Client: The target is acyl carrier protein from Bacillota: MSKVSETVFKCHTKLMKERGIERESCAELEVRRANGIDSLGIVNLILDIEEELNIDMDEYLPSIRKCKTIGEIVNIIENACA

The starting binder is this nanobody: EVQLVESGGGLVQAGGSLRLSCAASGRRFSRYSMGWFRQAPGKERTFVARIYPLFDLTYYADSVKGRFTISRDNAKNTVYLQMNSLKPEDTAIYYCAAARGGLRVDDFSYWGQGTQVTVSS

Co-folded model of the target and the binder:
């Protein structure tokens, strides 16, 4: 498991917990409200990831917005960091 | 540290329009939630509008919805409040505010000095 994937899952698990959802994030979870990710949730998730990884994701925001799963978000960020 | 300076206030007749600007200094303006608040004489400061970072999601107080539009220009480090169809009830000092970490309630830590808007009937 990469540092990127560990960070994304940690930040997503935190977001879900803040919204009363008790589960661990994984790549198969969908980007949807039932998993803590609505229009505002995605903003919090991205900001937490940027802070933890100390990166700027401006170039990748359009691609991230189209992602359907957490694993797709991880892939985009891993490719950005490669 | 973020410093905020409002401008664009003034005297306008009811039904008129004004555009407020808030110039921000500091790093990573694009990552801050920006908001407008107002304080009428003898009243407490109240929320007007908020714009979140990244995707520019906006939220408005019911009293201004449909008349006011918040927007931002990250290249200029500036947030705007377009105020249309102004009413005497909109008379207030308007304050710009900023917060890092945009979705958590009451995160606004940085405030401007305010700009006066006076709407005459």
């Amino acid at each position: 498991m990469s540092k990127v994937s560990e960070t994304v899952f940690k930040c997503h698990t935190k977001l879900m917990k803040e919204r009363g959802i008790e589960r661990e994030s994984c790549a198969e979870l969908e980007v949807r409200r039932a998993n803590g990710i609505d229009s505002l949730g995605i903003v919090n998730l991205i900001l937490d990831i940027e802070e933890e990884l100390n990166i700027d994701m401006d170039e990748y925001l359009p691609s991230i917005r189209k992602c359907k799963t957490i694993g797709e978000i991880v892939n985009i960020i891993e490719n950005a960091c490669a | 540290e973020v410093q905020l300076v409002e401008s664009g206030g003034g005297l306008v007749q009811a039904g008129g329009s004004l555009r407020l600007s808030c110039a921000a200094s500091g790093r990573r303006f694009s990552r801050y939630s920006m908001g407008w608040f107002r304080q009428a004489p003898g009243k407490e400061r109240t929320f007007v509008a908020r714009i979140y970072p990244l995707f520019d999601l906006t939220y408005y107080a019911d009293s201004v919805k449909g008349r006011f539009t918040i927007s931002r220009d990250n290249a200029k480090n500036t947030v705007y409040l377009q105020m249309n169809s102004l009413k005497p009830e909109d008379t207030a000092i308007y304050y710009c505010a900023a917060a890092r970490g945009g979705l958590r309630v009451d995160d606004f830590s940085y405030w401007g000095q305010g700009t006066q808007v006076t709407v005459s009937s």

Consultant: All structures and binding effects here are predicted, not measured, and may be mistaken.

Client: Numbering sequentially along each chain, the first round changes the binder's F to A at position 55 and L to N at position 103. F55 contacts target I42, V43, I46, L61 and R65; L103 contacts target L40 and N44. Would binding get stronger?

Consultant: No, it is predicted to weaken. No reliable pose emerges, perhaps because two hydrophobic contacts go at once. The starting design remains the reference, the best so far, on which each round builds.

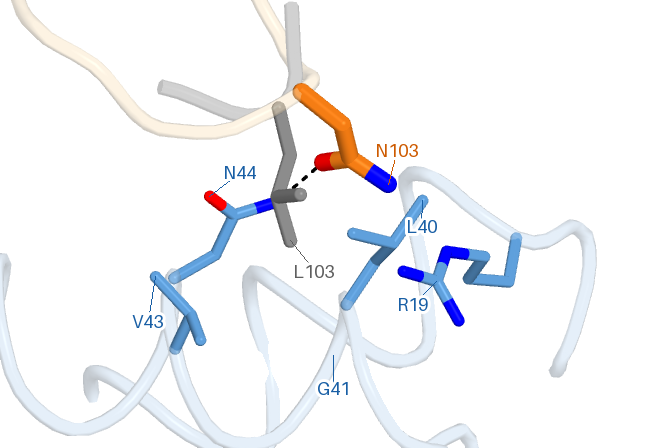
L to N at position 103, with the old side chain gray, the new orange, and target residues including L40 and N44 blue. Each close-up shows one of several predicted models, with close polar atoms joined by dashes; the text goes by what most predictions agree on, which may be fewer bonds.

Client: Binder L54 rests against target V43, I46, L47 and L61. What is the net effect of L to W at position 54?

Consultant: Essentially none is predicted, so L54 stays. Tryptophan keeps those contacts and reaches target E50, suggesting that leucine already covers the useful hydrophobic surface.

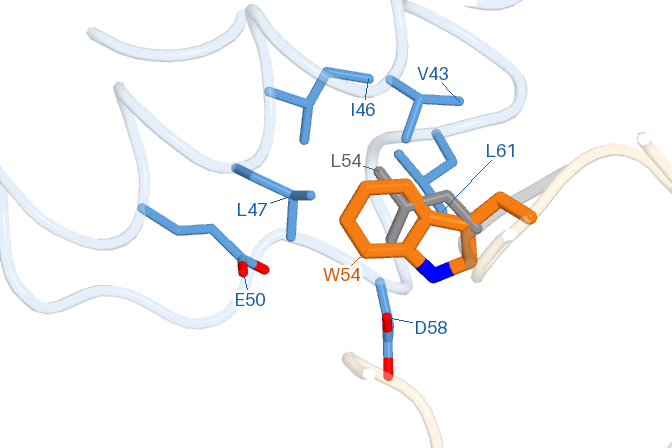
L to W at position 54, beside target V43, I46, L47, E50 and L61.

Client: Next come L to I at position 57, G to E at 101, G to V at 102 and V to L at 105. L57 contacts target S39 and L40, both glycines graze target L47, G102 also grazes target N44, and V105 has no steady partner. Is association less stable?

Consultant: No, it is modelled as more stable, and this becomes the reference. I57 and V102 keep similar contacts, E101 and L105 have no steady ones, and binder L103 loses its backbone hydrogen bond to target N44. The contacts don't explain the gain; replacing glycines may stiffen CDR3.

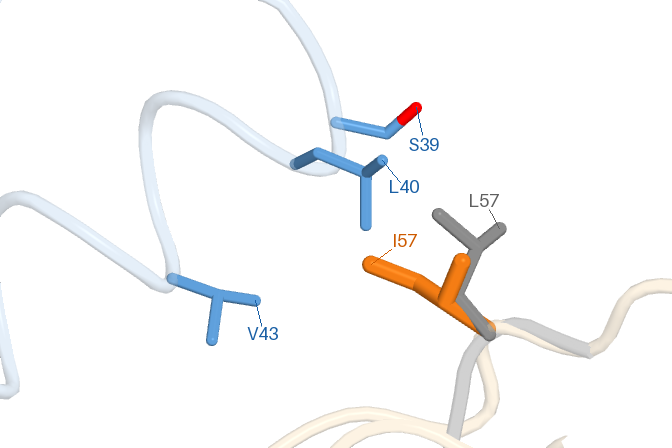
L to I at position 57, beside target S39, L40 and V43.

Client: Binder D56 has no lasting target contact. Would D to G at position 56 strengthen binding?

Consultant: No, predicted binding stays about the same. Glycine makes no contact either, and the reference stands.

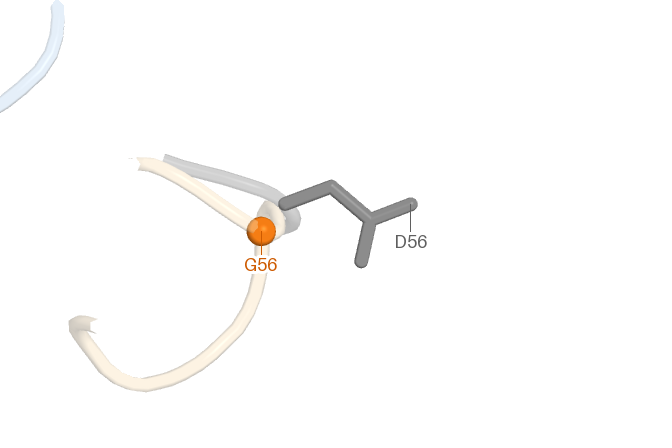
D to G at binder position 56, with no target residue nearby.

Client: Binder P53 sits against target V43. What is the net effect of P to G at position 53?

Consultant: A large predicted loss, with no dependable pose. Proline's rigid ring probably shapes CDR2 to present its hydrophobic neighbours, so P53 stays.

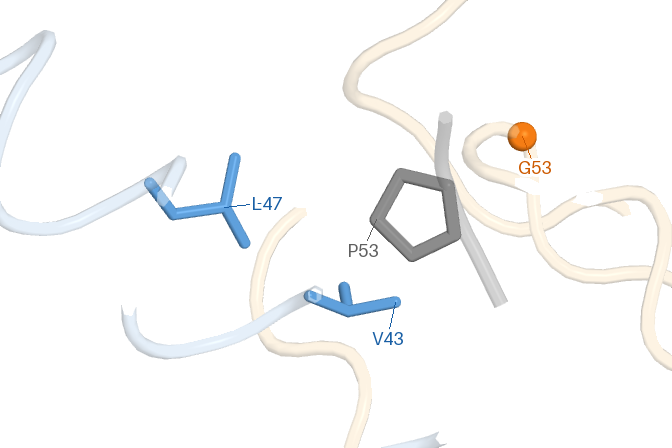
P to G at position 53, beside target V43 and L47.

Client: Binder L103 now only brushes target E18, and binder D106 has no steady partner. Do L to D at position 103 and D to E at 106 destabilize association?

Consultant: No, computed stability rises greatly, making this the reference. Neither new residue holds the target, but binder R100 gains a salt bridge to target E51, while binder E101 and R104 settle against target L47 and N44, respectively. The pair may reposition CDR3.

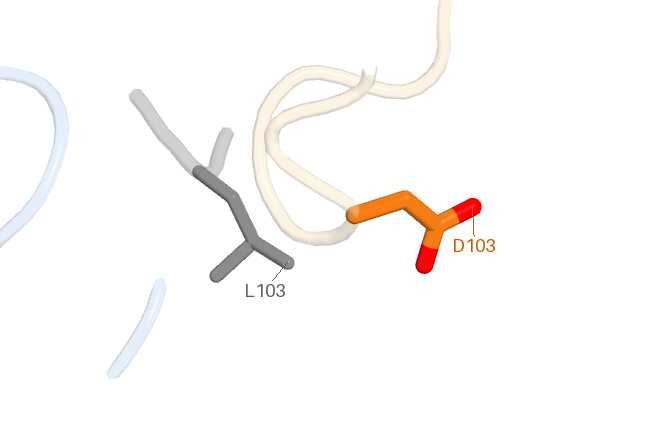
L to D at position 103, with the old binder overlaid on the new pose and no target residue nearby.

Client: Binder D56 still lacks a target partner. With this reference, would D to G at position 56 strengthen binding?

Consultant: Yes, predicted binding strengthens, and G56 joins the reference. It makes no contact itself, but binder V102 now meets target E51. A mutation's value apparently depends on the surrounding sequence.

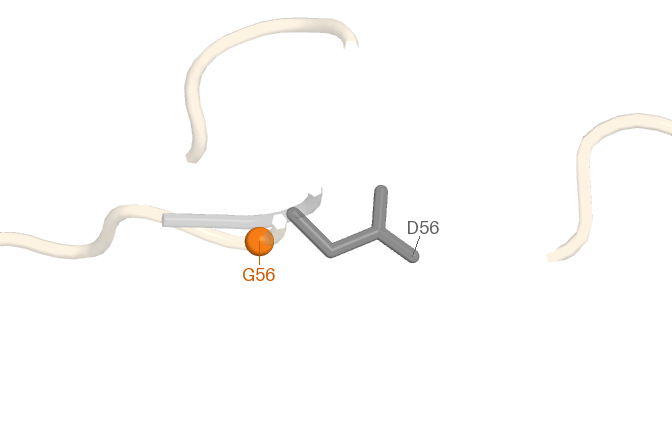
D to G at binder position 56, with no target residue in range.

Client: Binder V102 lies against target L47 and E51. What does V to F at position 102 do overall?

Consultant: It brings a large predicted loss, so V102 stays. The ring contacts target V43 and L47, while binder E101 loses target L47 and binder R104 no longer nestles against target E18. The bulk probably displaces the loop.

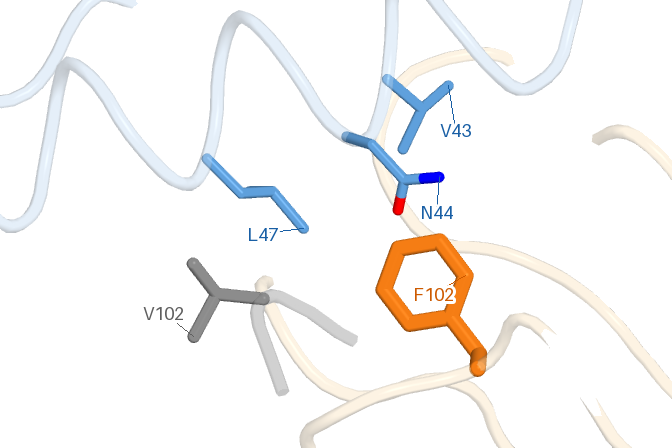
V to F at position 102, near target V43, N44 and L47, with the old binder overlaid on the new pose.

Client: Binder R31 touches target L47 and forms salt bridges with target E50, D56 and D58; binder F55 covers the hydrophobic patch around target I46. Do R to K at position 31 and F to Q at 55 destabilize association?

Consultant: Yes, severely in the prediction, leaving no trustworthy pose; the reference holds. Lysine may bridge several acids less well, and polar glutamine probably suits the patch poorly, but their effects can't be separated.

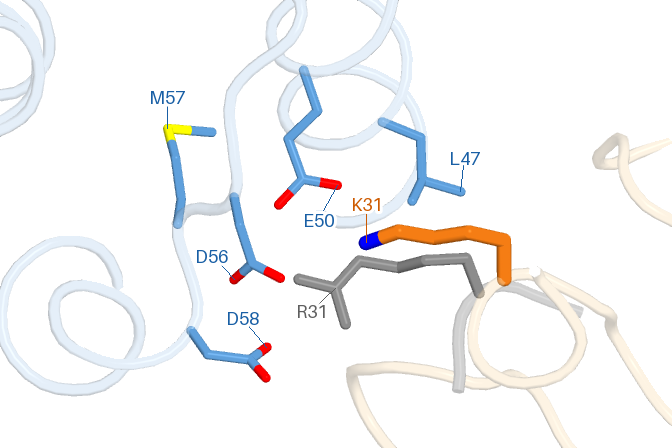
R to K at position 31, overlaid on the earlier pose, near target E50, D56 and D58.

Client: Consider I to L at position 57, R to N at 100, E to D at 101 and R to S at 104. The first three contact target S39, E51 and L47, respectively; R104 bridges to target E18 and D48. Would binding get stronger?

Consultant: No, it is expected to weaken sharply, so none is kept. L57 still touches target S39, but the other three disengage. Losing both arginines' salt bridges is a likely cause.

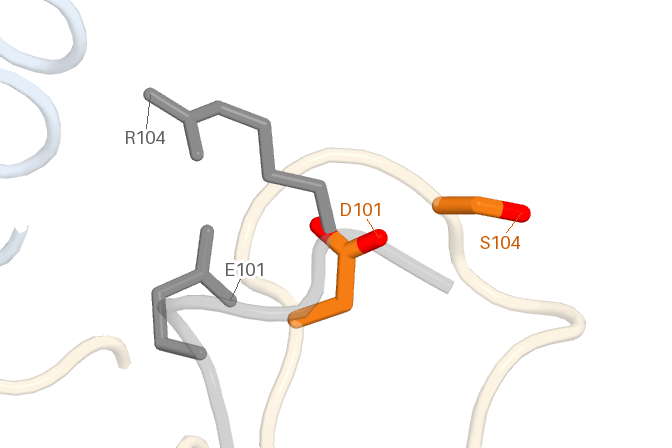
R to S at position 104 and E to D at 101, with the old binder overlaid on the new pose and no target residue nearby.

Client: What is the net effect of R to P at position 104, E to L at 106, D to E at 107 and S to D at 109? Only R104 engages the target, at E18, N44 and D48.

Consultant: A large computed loss; the reference is unchanged. No new residue makes steady contact, and binder R100 loses target E51. Proline removes a positive charge and may also distort CDR3.

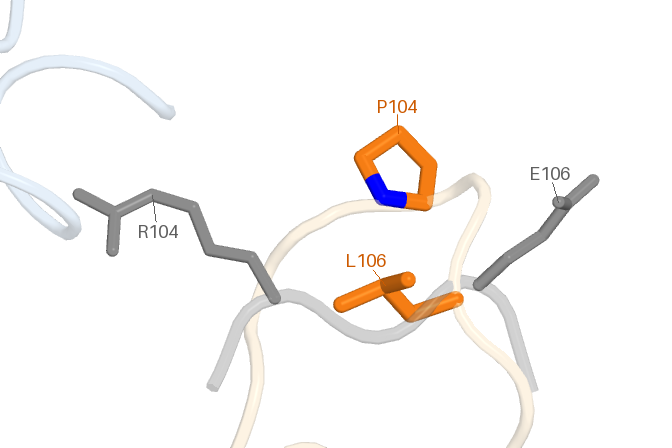
R to P at position 104 and E to L at 106, with the old binder overlaid on the new pose and no target residue nearby.

Client: Binder I57 leans on target S39. Does I to T at position 57 make association less stable?

Consultant: Yes, predicted stability falls steeply, so I57 stays. Threonine only grazes target S39, probably being too small and polar to replace isoleucine or leucine.

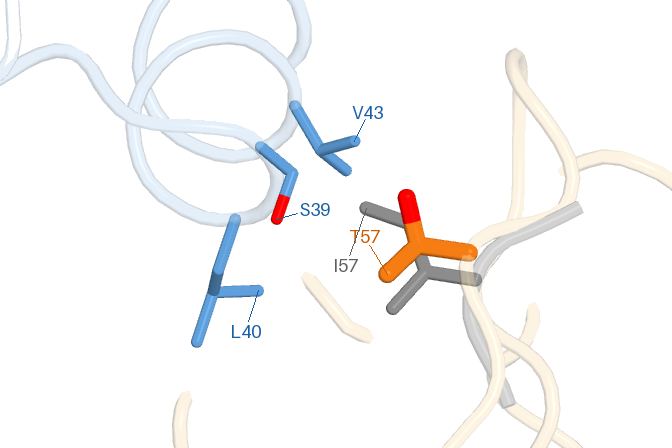
I to T at position 57, beside target S39, L40 and V43.

Client: Binder F55 spans target I42, V43, I46, L61 and R65. Would F to I at position 55 strengthen binding?

Consultant: No, modelled binding weakens, and F55 stays. Isoleucine touches target S39, V43 and R65 but misses I42, I46 and L61, suggesting that the ring's reach matters beyond hydrophobicity.

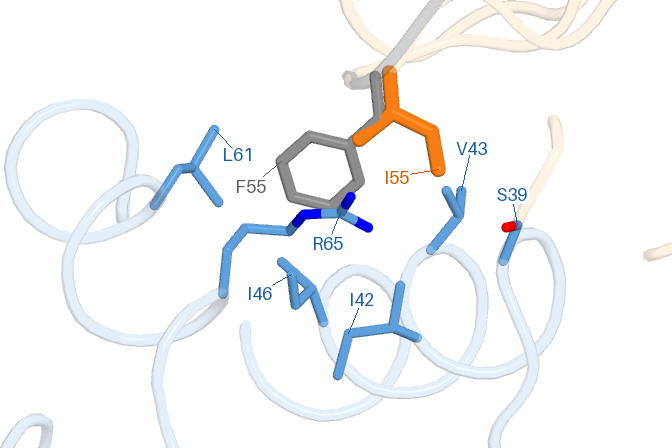
F to I at position 55, among target I42, V43, I46, L61 and R65.

Client: Binder E106 has no steady target contact. What is the net effect of E to D at position 106?

Consultant: A large predicted loss, so E106 stays. Aspartate makes no contact either, and binder V102 loses target E51, which hardly explains so much. The longer side chain may support the loop's shape, and this reversal suggests it contributed to the earlier paired gain.

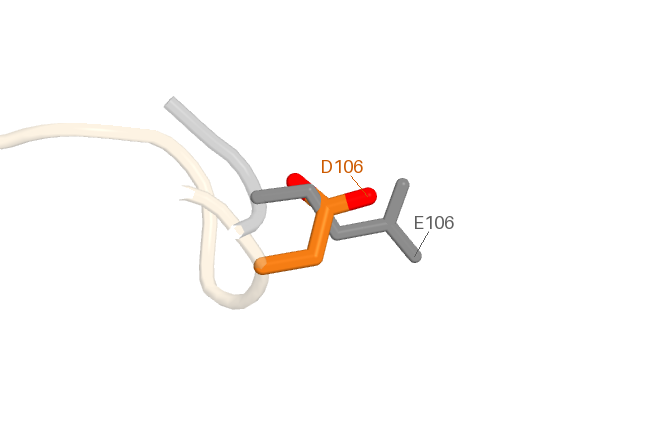
E to D at position 106, with no target residue nearby.

Client: Binder R31 pairs with target E50, D56 and D58, and binder L54 contacts target V43, I46, L47 and L61. Do R to E at position 31 and L to F at 54 destabilize association?

Consultant: Yes, the predicted drop is large, with no convincing pose, and neither is kept. Since position 54 tolerates tryptophan, repulsion between glutamate and the target's acids is the likelier cause.

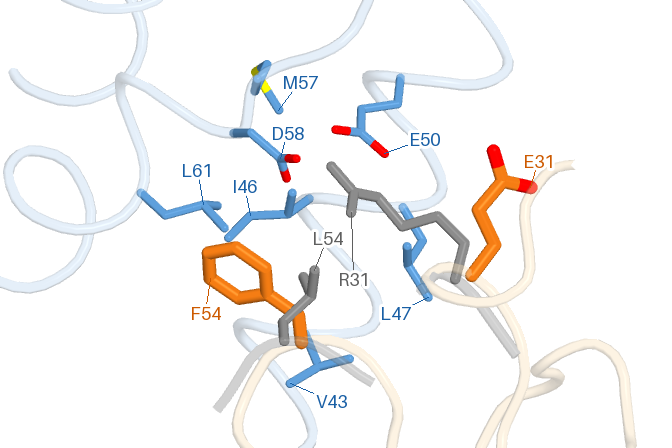
L to F at position 54 and R to E at 31, overlaid on the earlier pose, near target I46, L47, E50 and D58.

Client: Binder F55 covers the patch around target I46, and binder E101 rests on target L47. Would F to L at position 55 with E to Y at 101 strengthen binding?

Consultant: No, it is predicted to weaken greatly; the reference stands. Tyrosine contacts target V43, N44 and L47, hydrogen bonding to N44, but leucine retains only target V43 and R65. Poorer coverage and a shifted CDR3 may both contribute.

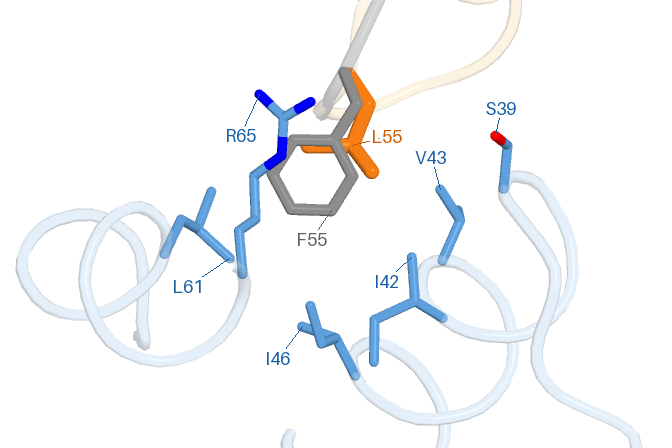
F to L at position 55, among target I42, V43, I46, L61 and R65.

Client: Take D to N at position 103, R to P at 104, E to L at 106 and D to E at 107. Only R104 holds the target, through E18, N44 and D48. What is the net effect?

Consultant: A large computed loss, so none carries forward. Proline merely brushes target L40, and the salt bridges from binder positions 100 and 104 vanish, plausibly loosening CDR3.

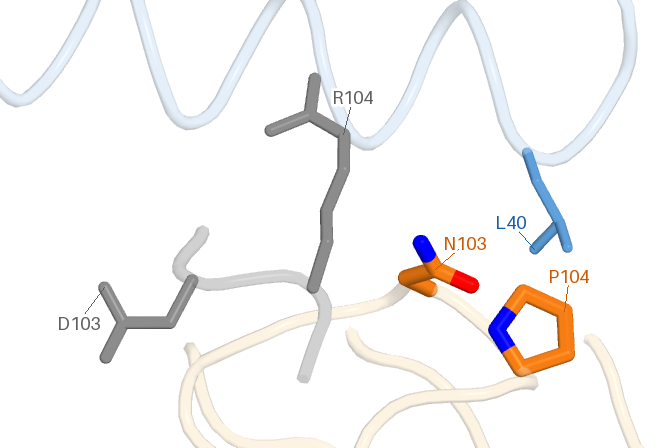
R to P at position 104 and D to N at 103, near target L40, with the old binder overlaid on the new pose.

Client: Which design comes out best?

Consultant: The reference from round seven, carrying G56, I57, E101, V102, D103, L105 and E106, has a confidently modelled interface and is predicted to bind far better than the start: EVQLVESGGGLVQAGGSLRLSCAASGRRFSRYSMGWFRQAPGKERTFVARIYPLFGITYYADSVKGRFTISRDNAKNTVYLQMNSLKPEDTAIYYCAAAREVDRLEDFSYWGQGTQVTVSS

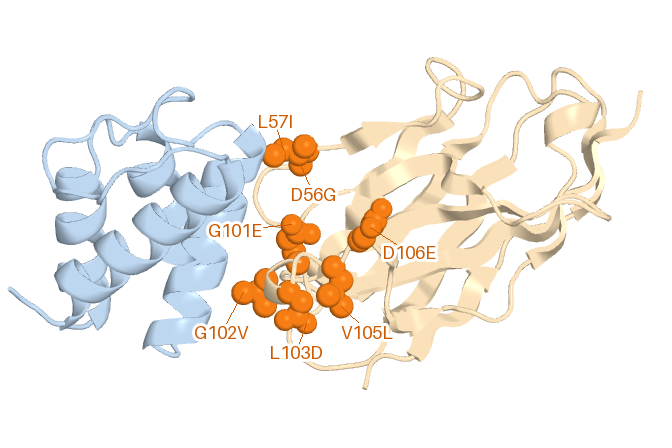
The final complex, with the target pale blue, the binder pale orange and side chains differing from the start as orange spheres.

Client: What does this target want from a binder?

Consultant: The predictions favor a hydrophobic CDR2: rigid P53, L54 and aromatic F55 over the patch formed by target V43, I46 and L61, with I57 against target S39. Around it they favor arginines facing acids: binder R28 with target E50, binder R31 with target E50, D56 and D58, binder R100 with target E51, and binder R104 with target E18 and D48.

They also favor compact V102 in the binder, plus G56 and E106, which seem to act indirectly. They disfavor glycine at 53, smaller side chains at 55, threonine at 57, a bulky ring at 102, aspartate at 106, and combinations that remove the interface arginines.